Designing a nanobody against an anti-sigma F factor antagonist

An aspartate sits midway along a highly charged helical stretch of the target, the anti-sigma F factor antagonist from Clostridiaceae, with a valine one turn before it and an arginine one turn after. The structures and binding changes described here may be reasonable, but all are computed rather than measured.

Target sequence: MNLEFCKKGNILIITLCGELDHNSAEEVRVRVDDRIDRDNIKKAVLDFSRVTFMDSSGIGAVLGRYKKLSNKGGMLCIAMPNKNVSRIFELAGLYKIIKNYDTVDEAVRCI

Starting nanobody: EVQLVESGGGLVQAGGSLRLSCVASGIGANLDNMAWYRQPPGNERDWVATIYRDRRFYADSVKGRFTVSRDNAKNTLYLQMNSLEPEDTATYYCWDSGNKIWGQGTLVTVSS

This is the structural model for those sequences.
């Protein structure tokens, strides 16, 4: 799993690259939380466009980052999950609390 | 308040090794979630390695060459750097993610 970080204004864009499973979900949690704390980030976009596989471990990784940002008065959203990843999020009820966007640019405009 | 002090930096030839230390002190100091960052001259701080409980994570550029570890009895975080390259030249900082505190840094210069 590779992680890329980019800022657009005050919004952190977090690009996930590869497979999001039990092993990589912990790395995502630790590194994303560290970057949020380092730069005092309140708004973030999780870019799923380069995620090729995800199991249920990815749900916890996303929800935890959502809760962390919400506790700081901020916001988290998702962009560009593939069909299989999106189905996992939908079945878990994640879209009831976290918005999903078709592009990163749309996500940035809306949060 | 927690304080972090790095040491062990210096001048080394390419292919060489160094071990950096970061000593944590003060009330609330612990080594559960610690990281090494580096700042090459004229650049931003780049993530190098993280130790979180029993897990260790590395940047791709250092994987296989660098090892993060800790000694809780000495409240010390270590970074073992092997097979050093000129591109590893930077000021190295330890970061305590739990207390949100930086060390002051130690300079590593790798000559060709």

That aspartate is the target's D34, between V30 and R38. Numbering runs sequentially along each chain and follows no antibody scheme. Every replacement is made in the nanobody, on the best design so far, called the template.

1. What does Y52R, in the binding loop CDR2, do to the starting design?

Prediction: Computed binding goes down. Neither the starting design nor this variant has a reliable position on the target, so no contact explains why arginine fares worse than tyrosine.

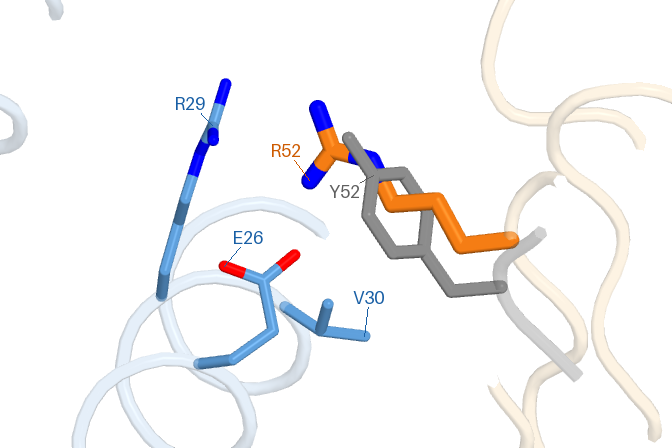
Y52R near target E26, R29 and V30, with the old side chain gray, the new one orange and target residues blue. Throughout, dashed lines are the polar contacts of just the one model drawn; some don't hold up in repeat predictions, and the text doesn't count them.

2. How does a neutral amide fare at the same position, in Y52Q?

Prediction: The replacement is computed to be unfavorable. Glutamine can form hydrogen bonds, but the nanobody's placement remains too uncertain to identify a partner.

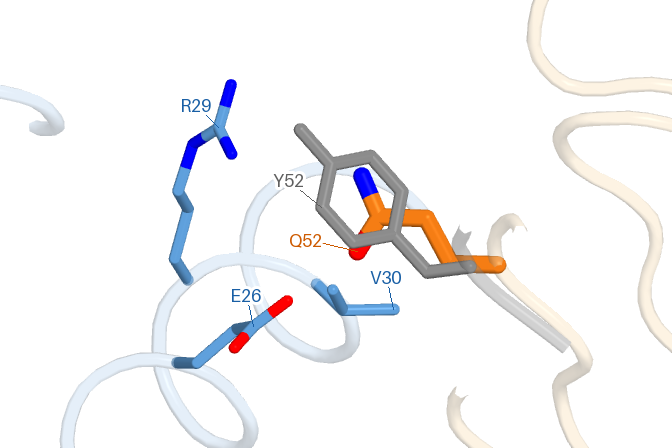
Y52Q, shown with target E26, R29 and V30.

3. What follows when R55Y exchanges a positive charge in CDR2 for an aromatic ring?

Prediction: Computed binding goes down. With no dependable model of either complex, the cause is unclear, and R55 stays.

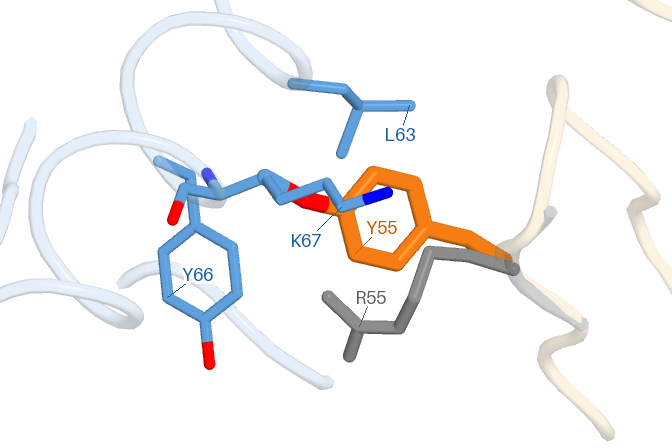
R55Y near target L63, Y66 and K67, with the old binder laid onto the new pose.

4. What is the joint effect of F57L in CDR2 and S97A and G98D in CDR3?

Prediction: Together they are computed to be unfavorable. The variant loses a ring and a hydroxyl, gains a negative charge and still has no settled position. The three effects cannot be separated.

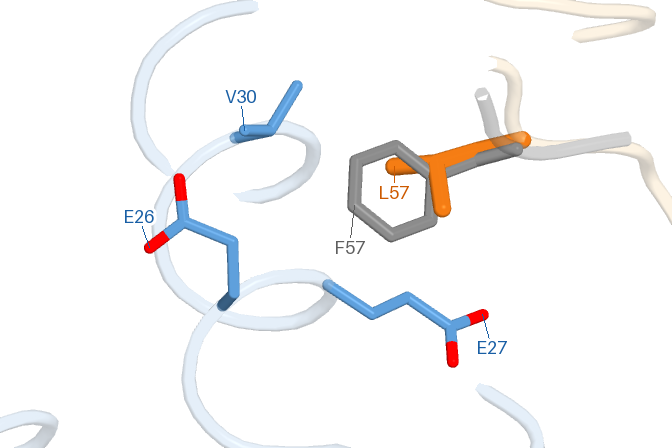
F57L beside target E26, E27 and V30.

5. How does Y52M, with its flexible nonpolar side chain, compare with the template?

Prediction: Computed binding goes down, again with no trustworthy contacts to interpret. Tyrosine outperforms methionine, glutamine and arginine in this background, and the starting design remains the template.

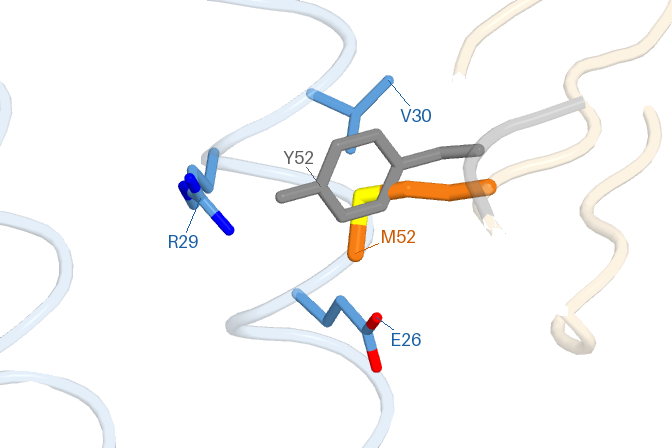
Y52M alongside target E26, R29 and V30.

6. What happens when N33H puts an imidazole ring in CDR1?

Prediction: Computed binding goes up, and the nanobody now takes a well-defined position. H33 rests against the target's V30 and D34 and forms a hydrogen bond to D34. Histidine probably suits this spot because one ring offers both a surface for the valine and a donor for the carboxylate. N33H is carried forward.

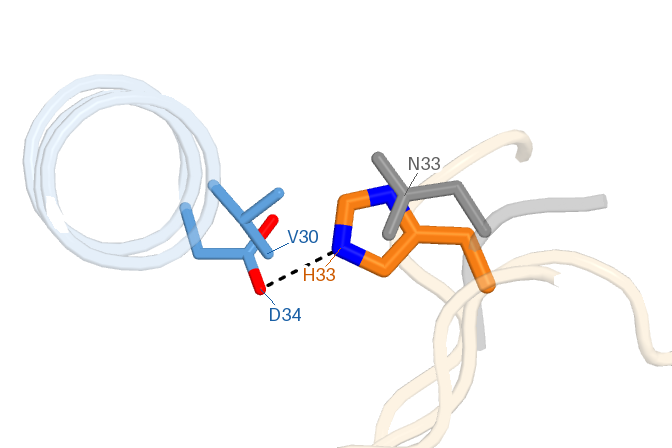
N33H with target V30 and D34.

7. What comes of combining F57I in CDR2 with W95V and S97K in CDR3?

Prediction: Computed binding goes down sharply. In the template, F57 lies against the target's E27 and V30, W95 meets its R38, and S97 hydrogen-bonds to its D34. The variant can no longer be placed reliably. Losing two aromatic surfaces and a small donor may be too much, though no replacement is tested alone.

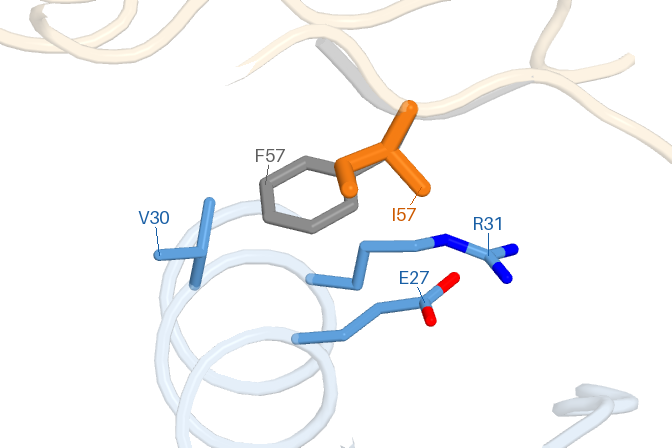
F57I near target E27, V30 and R31, with the variant laid onto the earlier pose.

8. What does a larger ring, F57W, do by itself?

Prediction: It is computed to be favorable. W57 keeps phenylalanine's contacts with the target's E27 and V30 and also reaches E26. The broader indole plausibly covers more of the valine and the glutamates' carbon stems. W57 joins H33 in the template.

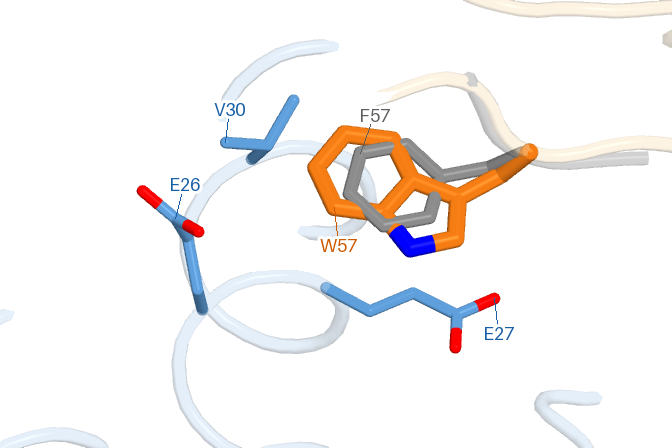
F57W beside target E26, E27 and V30.

9. How does the template respond to S97D in CDR3?

Prediction: Computed binding goes far down, and the binding position becomes uncertain. Serine's hydroxyl can donate a hydrogen bond to the target's D34, whereas a charged aspartate cannot. Repulsion from D34 and the neighboring target residue D37 is a likely further cost.

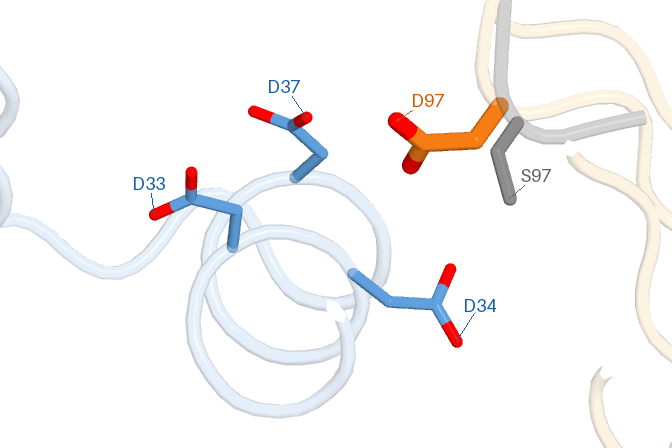
S97D with target D33, D34 and D37.

10. What is the effect of T50N, a swap of polar side chains in CDR2?

Prediction: It is computed to be strongly unfavorable. T50 only grazes the target's V30 and D34, while N50 gains a hydrogen bond to D34, so the contacts do not explain the loss. An added hydrogen bond is no guarantee of a better design, and T50 stays.

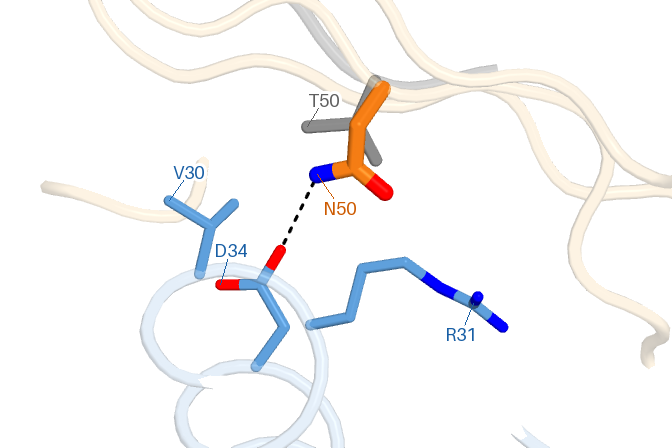
T50N near target V30, R31 and D34.

11. What changes when W95Y trades one aromatic residue for another in CDR3?

Prediction: Computed binding is essentially unchanged. W95 leans on the target's R38, whereas Y95 makes no lasting target contact. This suggests that the R38 contact contributes little in this template, which keeps W95.

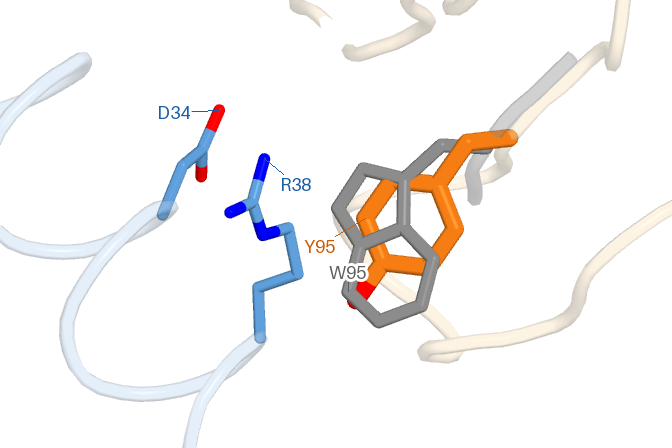
W95Y alongside target D34 and R38.

12. How do H33S, W57Y and K100N, one in each CDR, act together?

Prediction: Computed binding goes down steeply, and the complex loses its defined arrangement. The template has H33 on the target's V30 and D34, W57 across its E26, E27 and V30, and K100 against its D37. Shrinking all three side chains probably removes support along the helix, but each one's share is unknown.

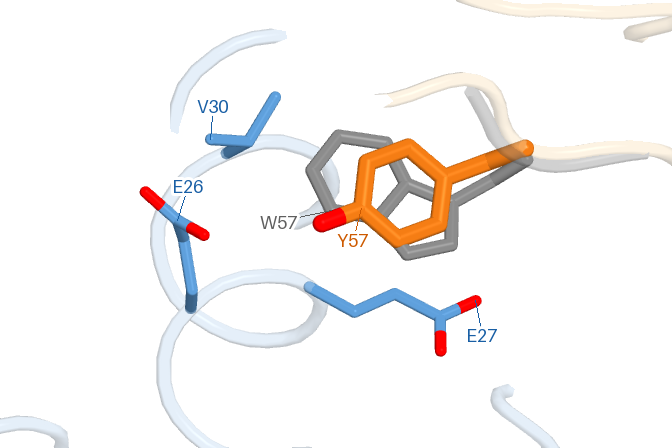
W57Y near target E26, E27 and V30, with the variant laid onto the earlier pose.

13. What results from Y52H and R56T in CDR2, together with S97G in CDR3?

Prediction: Computed binding goes up by a large margin. H52 retains tyrosine's contact with the target's V30 and adds a hydrogen bond to its E26. Position 56 has no consistent partner before or after. G97 gives up serine's hydrogen bond to target D34 and only brushes D34 and D37. Meanwhile, the binder's W95 now lies against D34 and hydrogen-bonds to it, and its R55 gains a hydrogen bond to the backbone of target N23. Glycine may make room for the indole to take over as donor, but the credit belongs to the group. All three replacements enter the template.

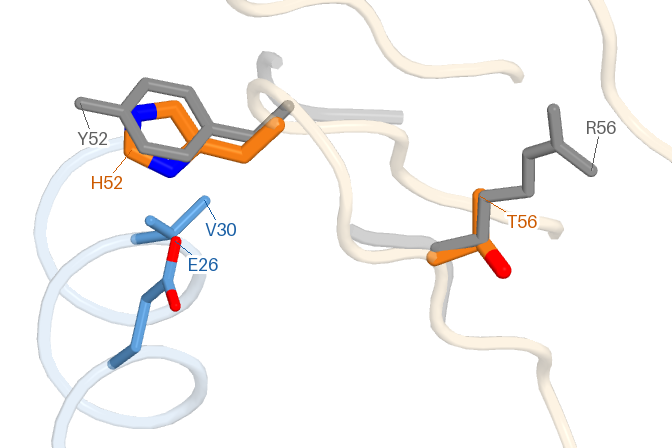
Y52H and R56T, shown with target E26 and V30.

14. What happens with H52K in CDR2 plus W95Y and K100R in CDR3?

Prediction: The set is computed to be highly unfavorable. K52 still touches the target's V30 but lacks the hydrogen bond to E26. Y95 merely skims target D34 and D37, losing tryptophan's hydrogen bond and its contact with target R38. R100, like K100, forms a salt bridge with the target's D37 near its similarly positive K68. The losses therefore seem to lie at positions 52 and 95. W95Y, neutral in variant 11, may matter now that W95 engages D34.

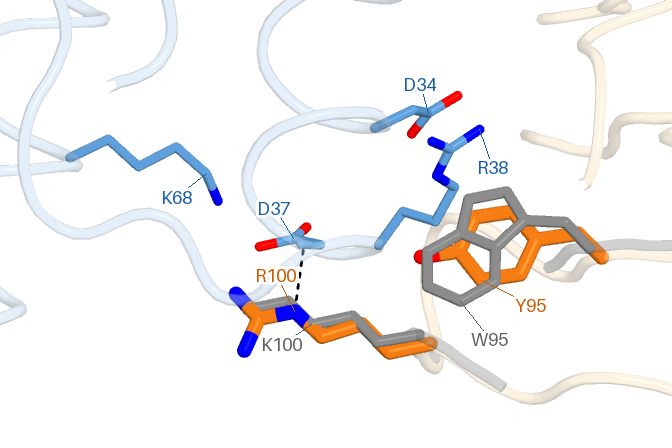
K100R and W95Y with target D34, D37, R38 and K68.

15. How does a variant fare with R55F in CDR2 and W95F and G97A in CDR3?

Prediction: Computed binding goes far down, leaving no reliable placement. Phenylalanine cannot reproduce R55's salt bridge to target E26 or its hydrogen bond to the N23 backbone, nor can it donate to target D34 as W95 does. Alanine might also crowd the space left by glycine. Any of these could contribute.

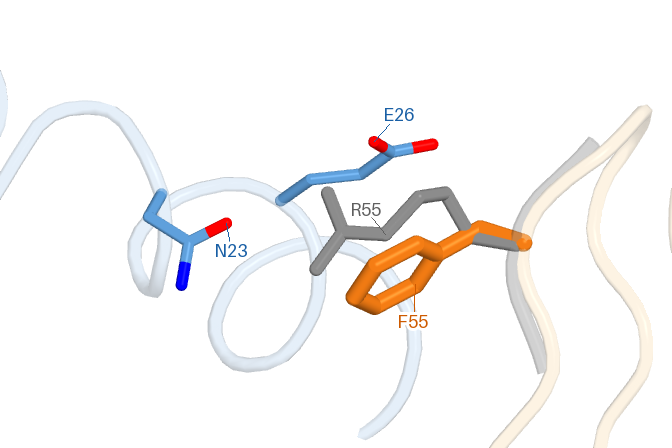
R55F near target N23 and E26, with the variant laid onto the earlier pose.

16. What does H33N, restoring the original CDR1 residue, do in the present template?

Prediction: The reversal is computed to be unfavorable. N33 makes only faint contact with the target's V30 and D34 and lacks histidine's hydrogen bond. This agrees with variant 6, and H33 stays.

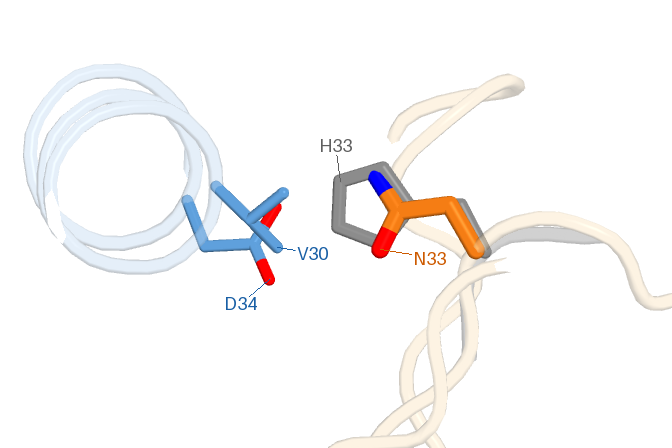
H33N beside target V30 and D34.

The best design is variant 13, which carries N33H, Y52H, R56T, F57W and S97G and is predicted to bind far better than the start.

Final sequence: EVQLVESGGGLVQAGGSLRLSCVASGIGANLDHMAWYRQPPGNERDWVATIHRDRTWYADSVKGRFTVSRDNAKNTLYLQMNSLEPEDTATYYCWDGGNKIWGQGTLVTVSS

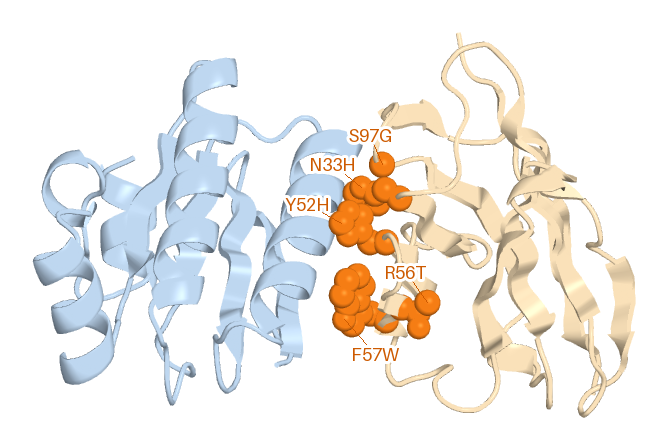
The whole final complex, with the target pale blue, the binder pale orange and side chains that differ from the start as orange spheres.

The predictions favor a binder that lays rings along this target's helix and offers hydrogen-bond donors to its acids. The target's D34 pairs with the binder's H33 and W95, while its V30 is covered by H33, H52 and W57. Histidine at 33 and tryptophan at 57 have the clearest support, each from a single replacement. Histidine at 52 and glycine at 97 are favored as part of a group with T56.

Positive side chains suit the two ends of the site, where the binder's R55 meets target E26 and N23, and its K100 meets target D37. Framework aromatics complete the modelled interface, though none is varied: W47 lies against target R31, and Y37 and W102 against target R38.

The predictions disfavor aspartate at binder position 97, asparagine at 33 or 50, and combinations that strip away several contacting rings or donors. They also suggest rechecking a tolerated replacement, such as W95Y, whenever nearby residues change.